# Mutations at the interface between a nanobody and ribosomal protein eL30

The target was the large ribosomal subunit protein eL30 from Euryarchaeota: MVDVASLIRKAVETGEVILGSERTIKGLKNGKIKMVIVSNNCPNEVKEDIRHYCSISGAKFREFNGDNHRLGAACGKPFAVSVLGIVNPGESKILEEEVEMG

The starting binder was a nanobody of 122 residues: EVQLQASGGGLVQAGGSLRLSCAASGSLSNINTVAWYRQSPGKERELVAKSEYGAKTYADSVKGRFTISNDAAKNTVDLQMNSLKPEDTAVYYCNALDISLDDDDIIIRSVWGQGTQVTVSS

A model of the two together, with the target as the first chain:
């Protein structure tokens, strides 16, 4: 079993990520995003916009099993993160099919 | 444009010392997270040392032997490696996080240097 938080941290530290919905949506529109992870308390309007752009661009969409403070901590940040866009996973295996957000 | 260049590798006998240096160009004046990684053949790249907002973290295998430090005058991040063991043989890579703000969103991009070979003979 793989710890999702550690895979997220690896992507932040070794790859390229966007923290925030505005630039993540822009990245989705430009085809630059591989995966978006949203907190379980991400506002529904934002979550549905993200889901829509993921379906169009082919990016993976996942919901983190934790609120925006827990997702922020997974990113190694002392602030809340509702939307995490992964441009490049770097050394992280977060994109692999067997990873669960649990 | 941000670039890193690692240097200081080489061949050294067990028990010896080496100092690796990672030079940053231009726009890394705000380097708050800098790390050294290493990779042995057939293994995944592993963290060796990290300096994150002044807090230093080391892999258990190198604690007490390796020291990460900044040299602000040279705009470098150095890794002093003492009491070297054959198990330390690897290609060493430096890494920095390029963090930028755009419309209150945060973009974090990892920047890697070219690797430098360290070989420790027994």

The site comprised the target strand from Glu16 to Leu19, flanked by helices bearing Glu13 and Thr14 on one side and Glu22 and Arg23 on the other, with a nearby loop carrying Lys77 and Phe79. The binder's CDR3 paired with this strand through backbone hydrogen bonds. Residues are numbered sequentially along each chain, not by an antibody scheme. All structures and binding outcomes described here were computed rather than measured. Each design was made from the current lead, initially the starting nanobody.

1. The combination Y53W, I107V and R109Y ranked far lower than the start. Binder Arg109 had rested against target Glu16, while binder Tyr53 and Ile107 only grazed the surface. No reliable complex was predicted, although removing a positive charge beside a glutamate may have contributed.

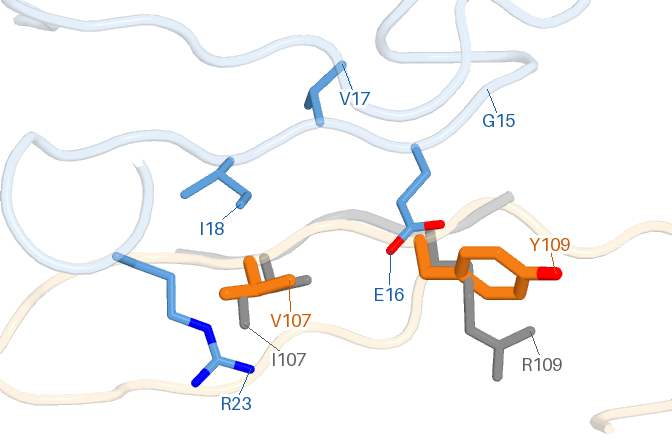
R109Y and I107V near target Glu16, Val17 and Ile18, with old side chains gray, new ones orange and target residues blue. These views use one predicted model apiece and draw its polar contacts as dashes; only those that persist from model to model count as bonds in the text.

2. L97S with D105L was predicted to impair binding severely. Binder Leu97 had touched target Glu13, and binder Asp105 had hydrogen-bonded to the backbone of target Glu22 and Arg23. Aspartate suits the exposed amides at the start of a helix, whereas a leucine side chain cannot bond to them, which may explain why no convincing pose emerged.

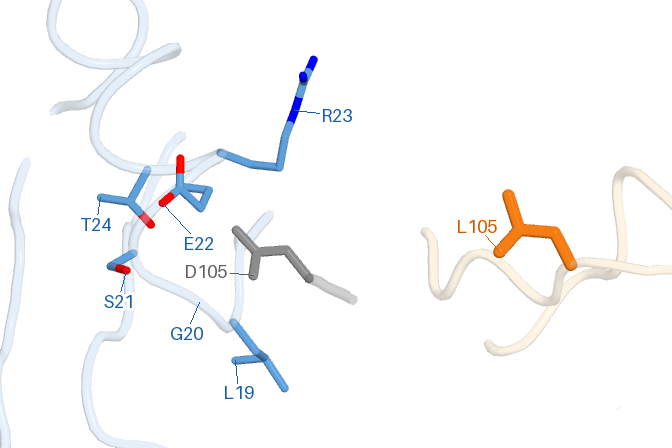
D105L, laid onto the earlier pose, beside target Gly20, Glu22 and Arg23.

3. Predicted affinity fell sharply with D103G and D105I. The mutations removed binder Asp103's salt bridge to target Arg23 and again replaced the hydrogen-bonding Asp105 with a hydrocarbon side chain. The binder could not be placed reliably.

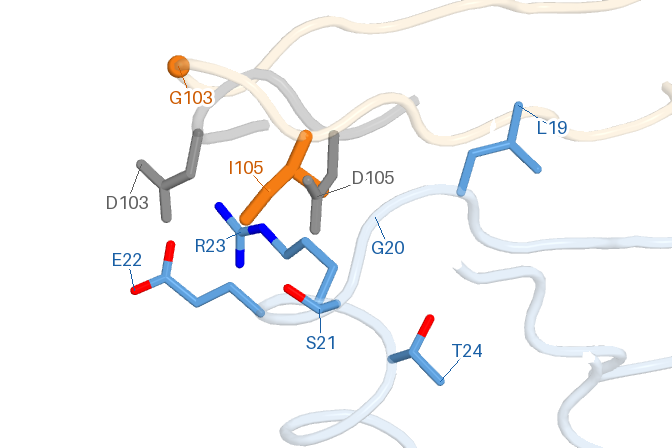
D105I and D103G near target Glu22 and Arg23.

4. The design carrying L97V, I99D and S110A ranked higher and became the current lead. Binder Asp99 formed a salt bridge with target Lys77, which isoleucine had only brushed, a plausible source of the gain. Binder Val97 still touched target Glu13. Binder Ala110 kept the backbone pairing with target Gly15 but lost serine's hydrogen bond to the Glu13 backbone, which binder Asn95 now engaged.

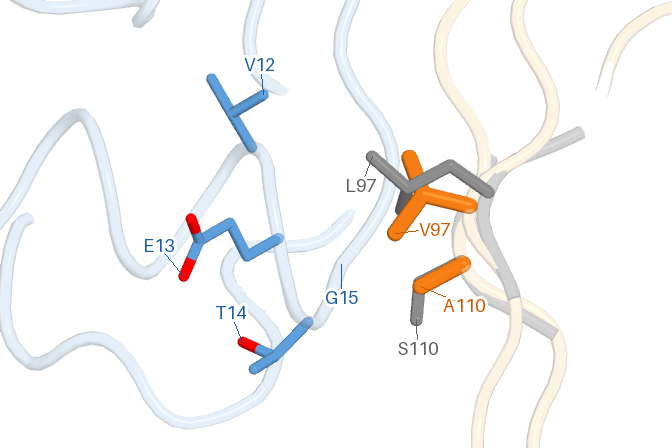
S110A and L97V beside target Glu13, Thr14 and Gly15.

5. With D104P and I106L, the nanobody was expected to be a much weaker binder. Binder Leu106 preserved the contacts with target Leu19 and Phe79, and position 104 still made no steady contact. Target Arg23, however, lost its packing and salt bridge with binder Asp102 and paired with binder Asp105 instead. This suggested a shifted loop, without clearly explaining so large a drop.

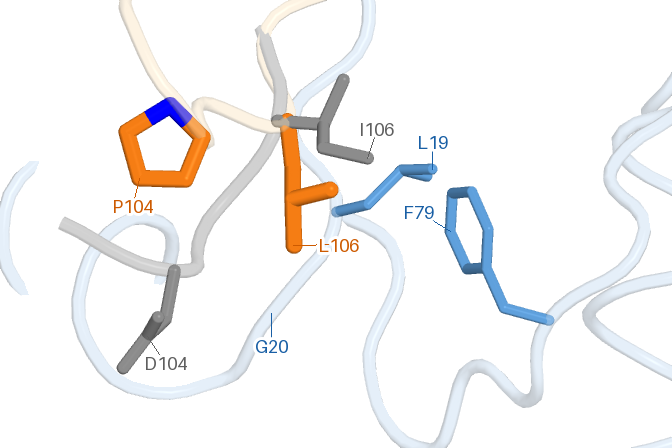
I106L and D104P with target Leu19, Gly20 and Phe79.

6. N32D and E52R were predicted to improve binding and were carried forward. Binder Asp32 gained a salt bridge to target Lys77, where asparagine had made no steady contact. Binder Arg52 hydrogen-bonded to the backbone of target Gly76 and removed a negative charge near target Glu13. These gains apparently outweighed losing Glu52's salt bridge to target Arg9 and placing a positive charge near Arg9 and Lys77.

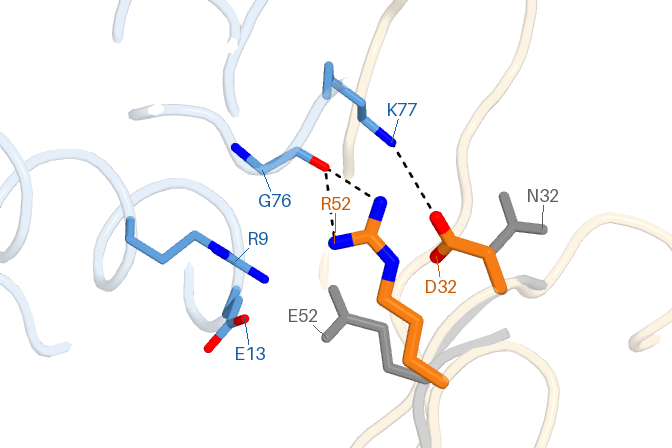
E52R and N32D among target Arg9, Glu13, Gly76 and Lys77.

7. K50Y, D99P and I108T together ranked far lower than the current lead. The binder gave up the charges that had paired with target Glu13 and Lys77, and the smaller, more polar threonine replaced an isoleucine nestled against target Val12, Val17 and Leu19. No dependable pose remained, and any of these losses could have mattered.

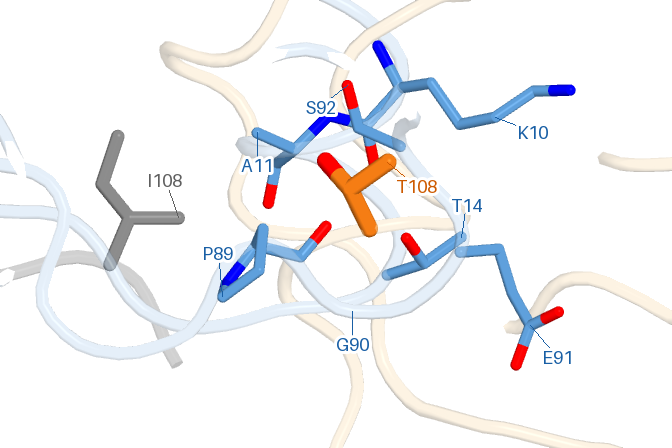
I108T, laid onto the earlier pose, with target Lys10, Ala11, Thr14 and Glu91.

8. K50Y, D102G and D105E caused a steep fall in predicted affinity. Binder Lys50 and Asp102 had formed salt bridges with target Glu13 and Arg23, respectively. Glutamate retained the charge at binder position 105 but may have been too long for aspartate's hydrogen bonds; the model was too uncertain to tell.

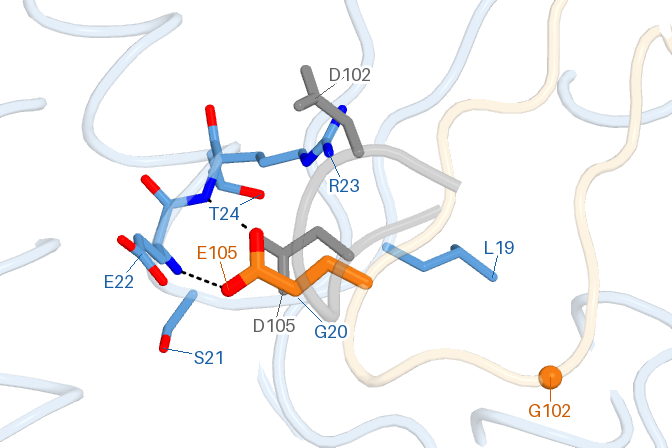
D105E and D102G beside target Gly20, Glu22 and Arg23.

9. A far weaker binder was expected from K50L, D102N and I107V. The same salt bridges to target Glu13 and Arg23 were removed, and no credible complex emerged. Since binder Ile107 had only skimmed the target strand, the lost charges seemed the likelier cause.

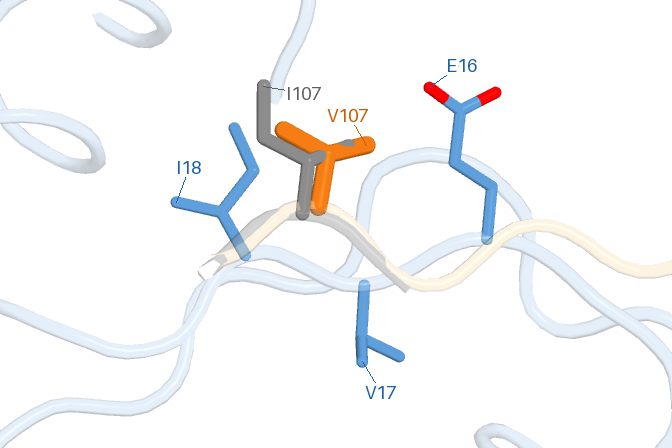
I107V alongside target Glu16, Val17 and Ile18.

10. I106W, I108N and R109H were predicted to impair binding greatly. The original residues had lain along the target strand, with both isoleucines against target Leu19 and the arginine against Glu16. A bulky tryptophan and a polar asparagine probably fitted this hydrophobic surface poorly, though no trustworthy pose was available to confirm it.

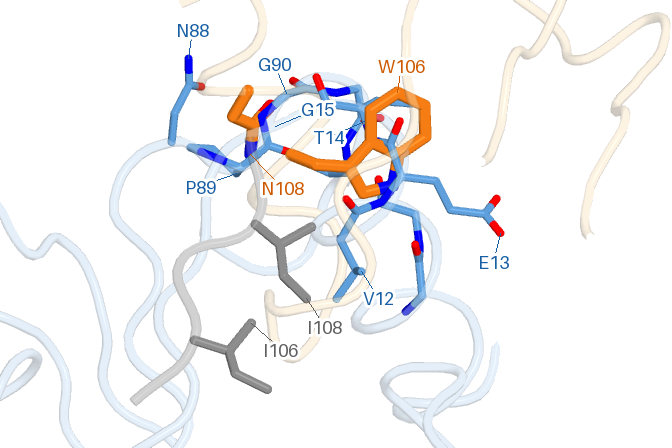
I108N and I106W, laid onto the earlier pose, with target Val12, Glu13 and Thr14.

11. The design with D103K, I107K and I108Q ranked far lower. Binder Asp103 had sat near the like-charged target Glu22, but any relief from replacing it was insufficient, and the pose became uncertain. Glutamine may have spoiled the hydrophobic packing at binder position 108; the effect of lysine at the lightly engaged position 107 could not be separated.

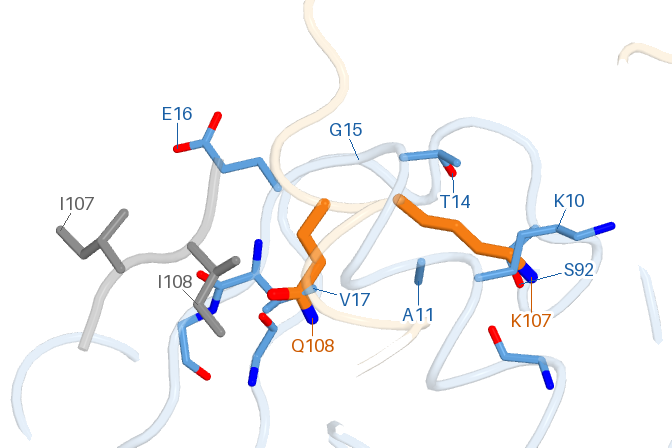
I108Q and I107K, laid onto the earlier pose, near target Thr14, Glu16 and Val17.

12. Predicted affinity fell markedly after R52P, N95G and R109V. The binder lost the side chains that had hydrogen-bonded to the target backbone at Gly76 and Glu13, along with the arginine beside target Glu16. Proline and glycine may also have disturbed the nanobody's own backbone. No binding mode was predicted with confidence.

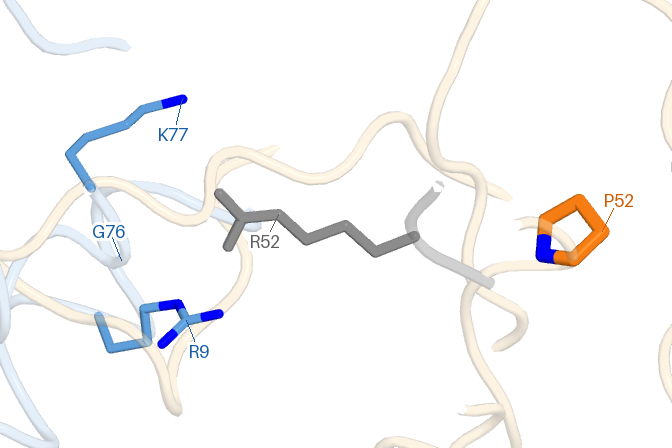
R52P, laid onto the earlier pose, near target Arg9, Gly76 and Lys77.

13. S29G, V34M and D102E left predicted affinity essentially unchanged and were not retained. Binder Glu102 reproduced aspartate's packing and salt bridge with target Arg23, and neither CDR1 position made steady contact before or after. Binder Asn95 lost its hydrogen bond to target Glu13 without evident net cost.

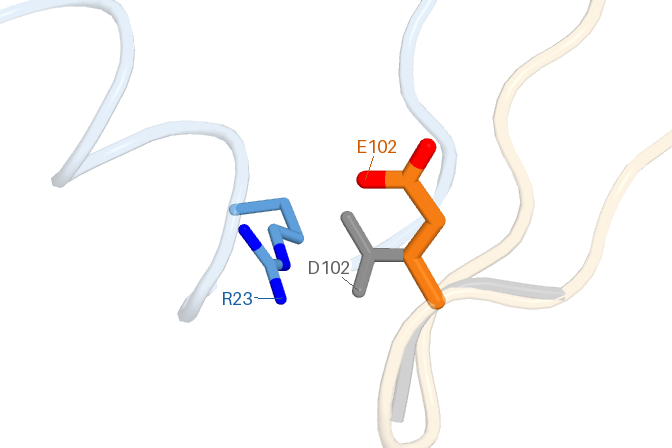
D102E beside target Arg23.

14. Predicted affinity rose with T33S, D103G and I106L, and this design became the current lead. Glycine at binder position 103 removed a negative charge near target Glu22 and may have let the loop settle: binder Asp102 gained a backbone hydrogen bond to target Arg23, and binder Ile107 now packed against target Ile18. Binder Leu106 held on to target Leu19 but left Phe79, while binder Ser33 made no steady contact.

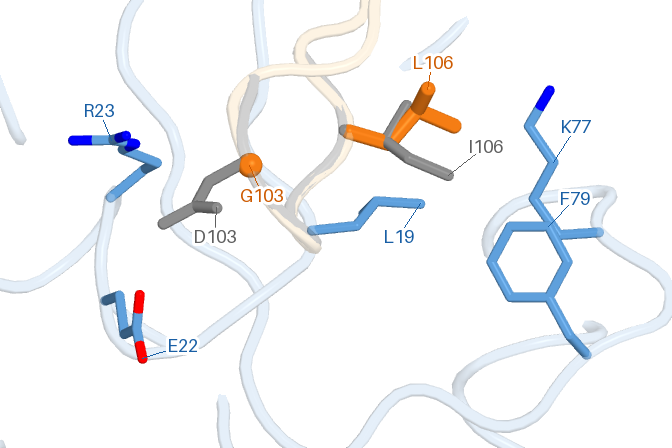
I106L and D103G with target Leu19, Glu22, Arg23 and Phe79.

15. V97L, L106I and R109E ranked lower. Binder Glu109 still touched target Glu16 but now set like charges together, a likely penalty. Of the reverted binder residues, Leu97 kept contact with target Glu13 and Ile106 regained target Phe79. Elsewhere, binder Arg52 gained a salt bridge to target Glu13 while binder Asp32 lost its bridge to target Lys77, so the cause may have been distributed.

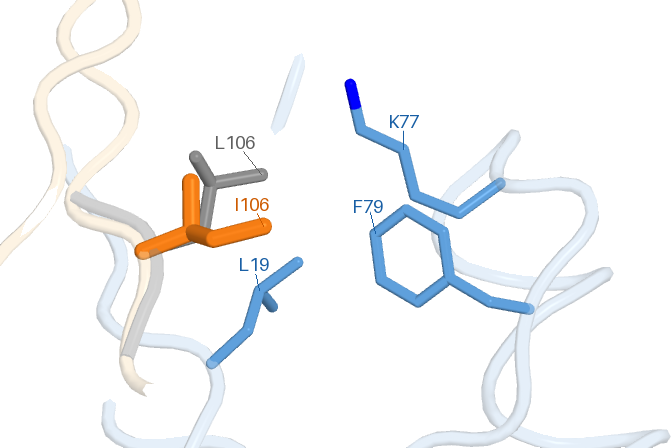
L106I near target Leu19, Lys77 and Phe79.

16. The nanobody bearing L28G, Y53G and D102R was expected to be a stronger binder and became the current lead. Binder Arg102 still lay against target Arg23, but the salt bridge and backbone hydrogen bond were gone, as was binder Ile107's packing against target Ile18. Binder positions 28 and 53 had no steady contacts before or after. The contacts did not explain the gain.

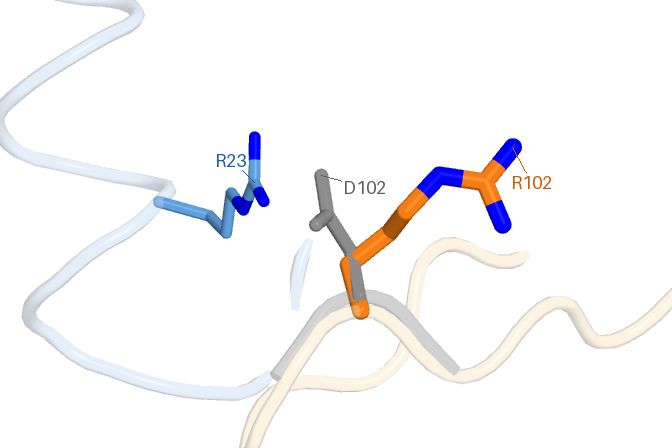
D102R beside target Arg23.

17. R102N, D105M and R109Y were predicted to impair binding substantially. Binder Asn102 lost touch with target Arg23, and binder Met105 merely grazed target Leu19, without aspartate's hydrogen bonds to the helix. Binder Tyr109 maintained contact with target Glu16, and binder Ile108 gained one with target Lys77, so release of the helix seemed the likeliest cause.

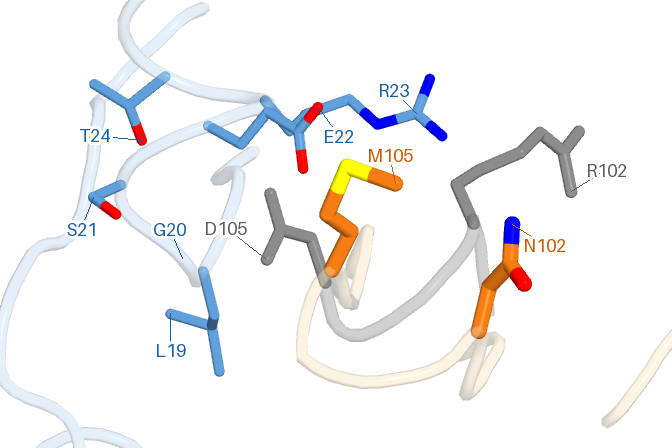
D105M and R102N near target Leu19, Glu22 and Arg23.

18. A55T with D104P ranked about level with the current lead and was not kept. Binder position 55 still made no steady contact, while Pro104 brushed target Glu22 and binder Asp105 gained packing against it. Proline was thus tolerated here, suggesting that the result of design 5 depended on the surrounding sequence.

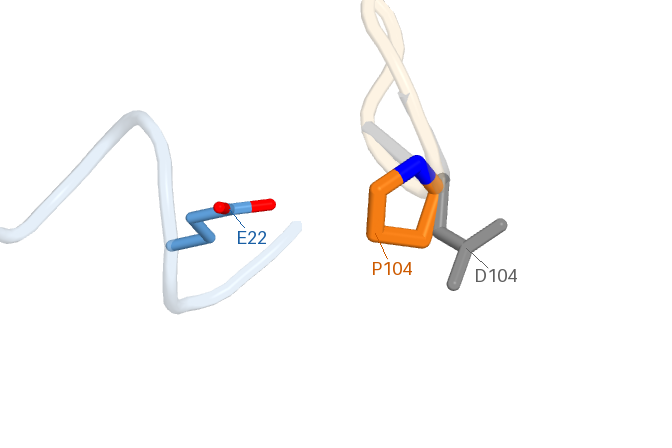
D104P beside target Glu22.

19. With V97A, D105S and A110D, predicted affinity fell steeply. Shorter side chains at binder positions 97 and 105 may have weakened the packing against target Glu13 and the hydrogen bonds to target Glu22 and Arg23. Binder Asp110 also introduced a charge where alanine had fitted against target Thr14. No reliable pose was found.

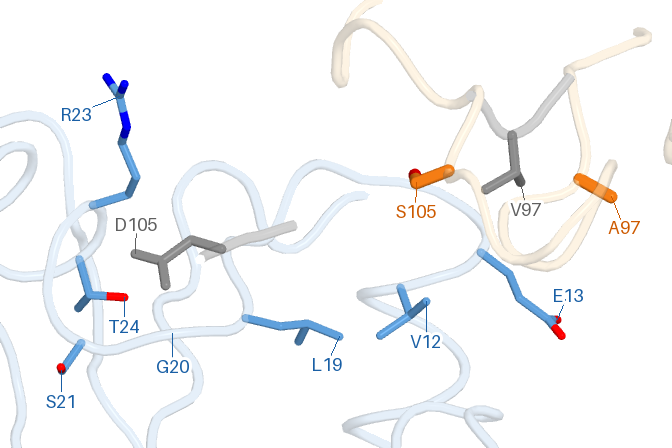
D105S and V97A, laid onto the earlier pose, with target Glu13, Gly20 and Arg23.

Design 16 was the best overall, ranking far higher than the start and having a confidently predicted interface. It carried L28G, N32D, T33S, E52R, Y53G, L97V, I99D, D102R, D103G, I106L and S110A.

Its sequence was: EVQLQASGGGLVQAGGSLRLSCAASGSGSNIDSVAWYRQSPGKERELVAKSRGGAKTYADSVKGRFTISNDAAKNTVDLQMNSLKPEDTAVYYCNAVDDSLRGDDLIIRAVWGQGTQVTVSS

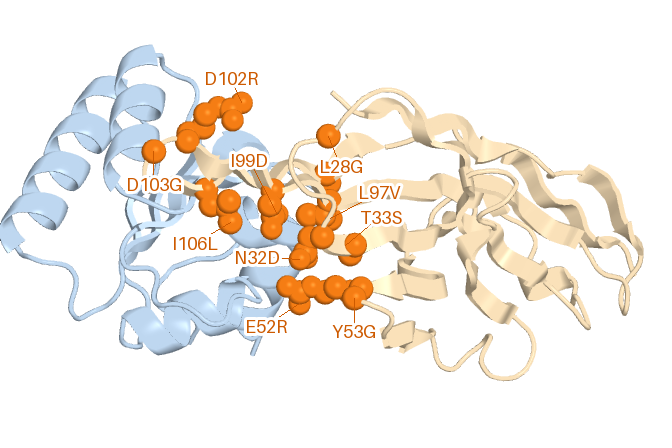
The final complex, with the target pale blue, the binder pale orange and side chains that differ from the start as orange spheres.

Because mutations always came in groups, preferences at single positions remain inferences. The predictions favored a CDR3 whose backbone at positions 106, 108 and 110 paired with target Leu19, Val17 and Gly15. Suitable side chains were leucine or isoleucine at 106, the hydrophobic isoleucine at 108 and a small, uncharged residue at 110, which joined binder Tyr37 and Trp112 around target Thr14.

Around this core, the predictions favored binder Asp105 against the start of the target helix, binder Lys50 opposite target Glu13, binder Asp32 and Asp99 beside target Lys77, binder Arg52 at the backbone of target Gly76, and binder Arg109 along target Glu16. Binder position 102 accepted either charge where the side chain packed against target Arg23. Every design that replaced Lys50, Asp105 or Arg109, or made position 108 polar, ranked lower, and these are the changes the predictions most consistently advised against.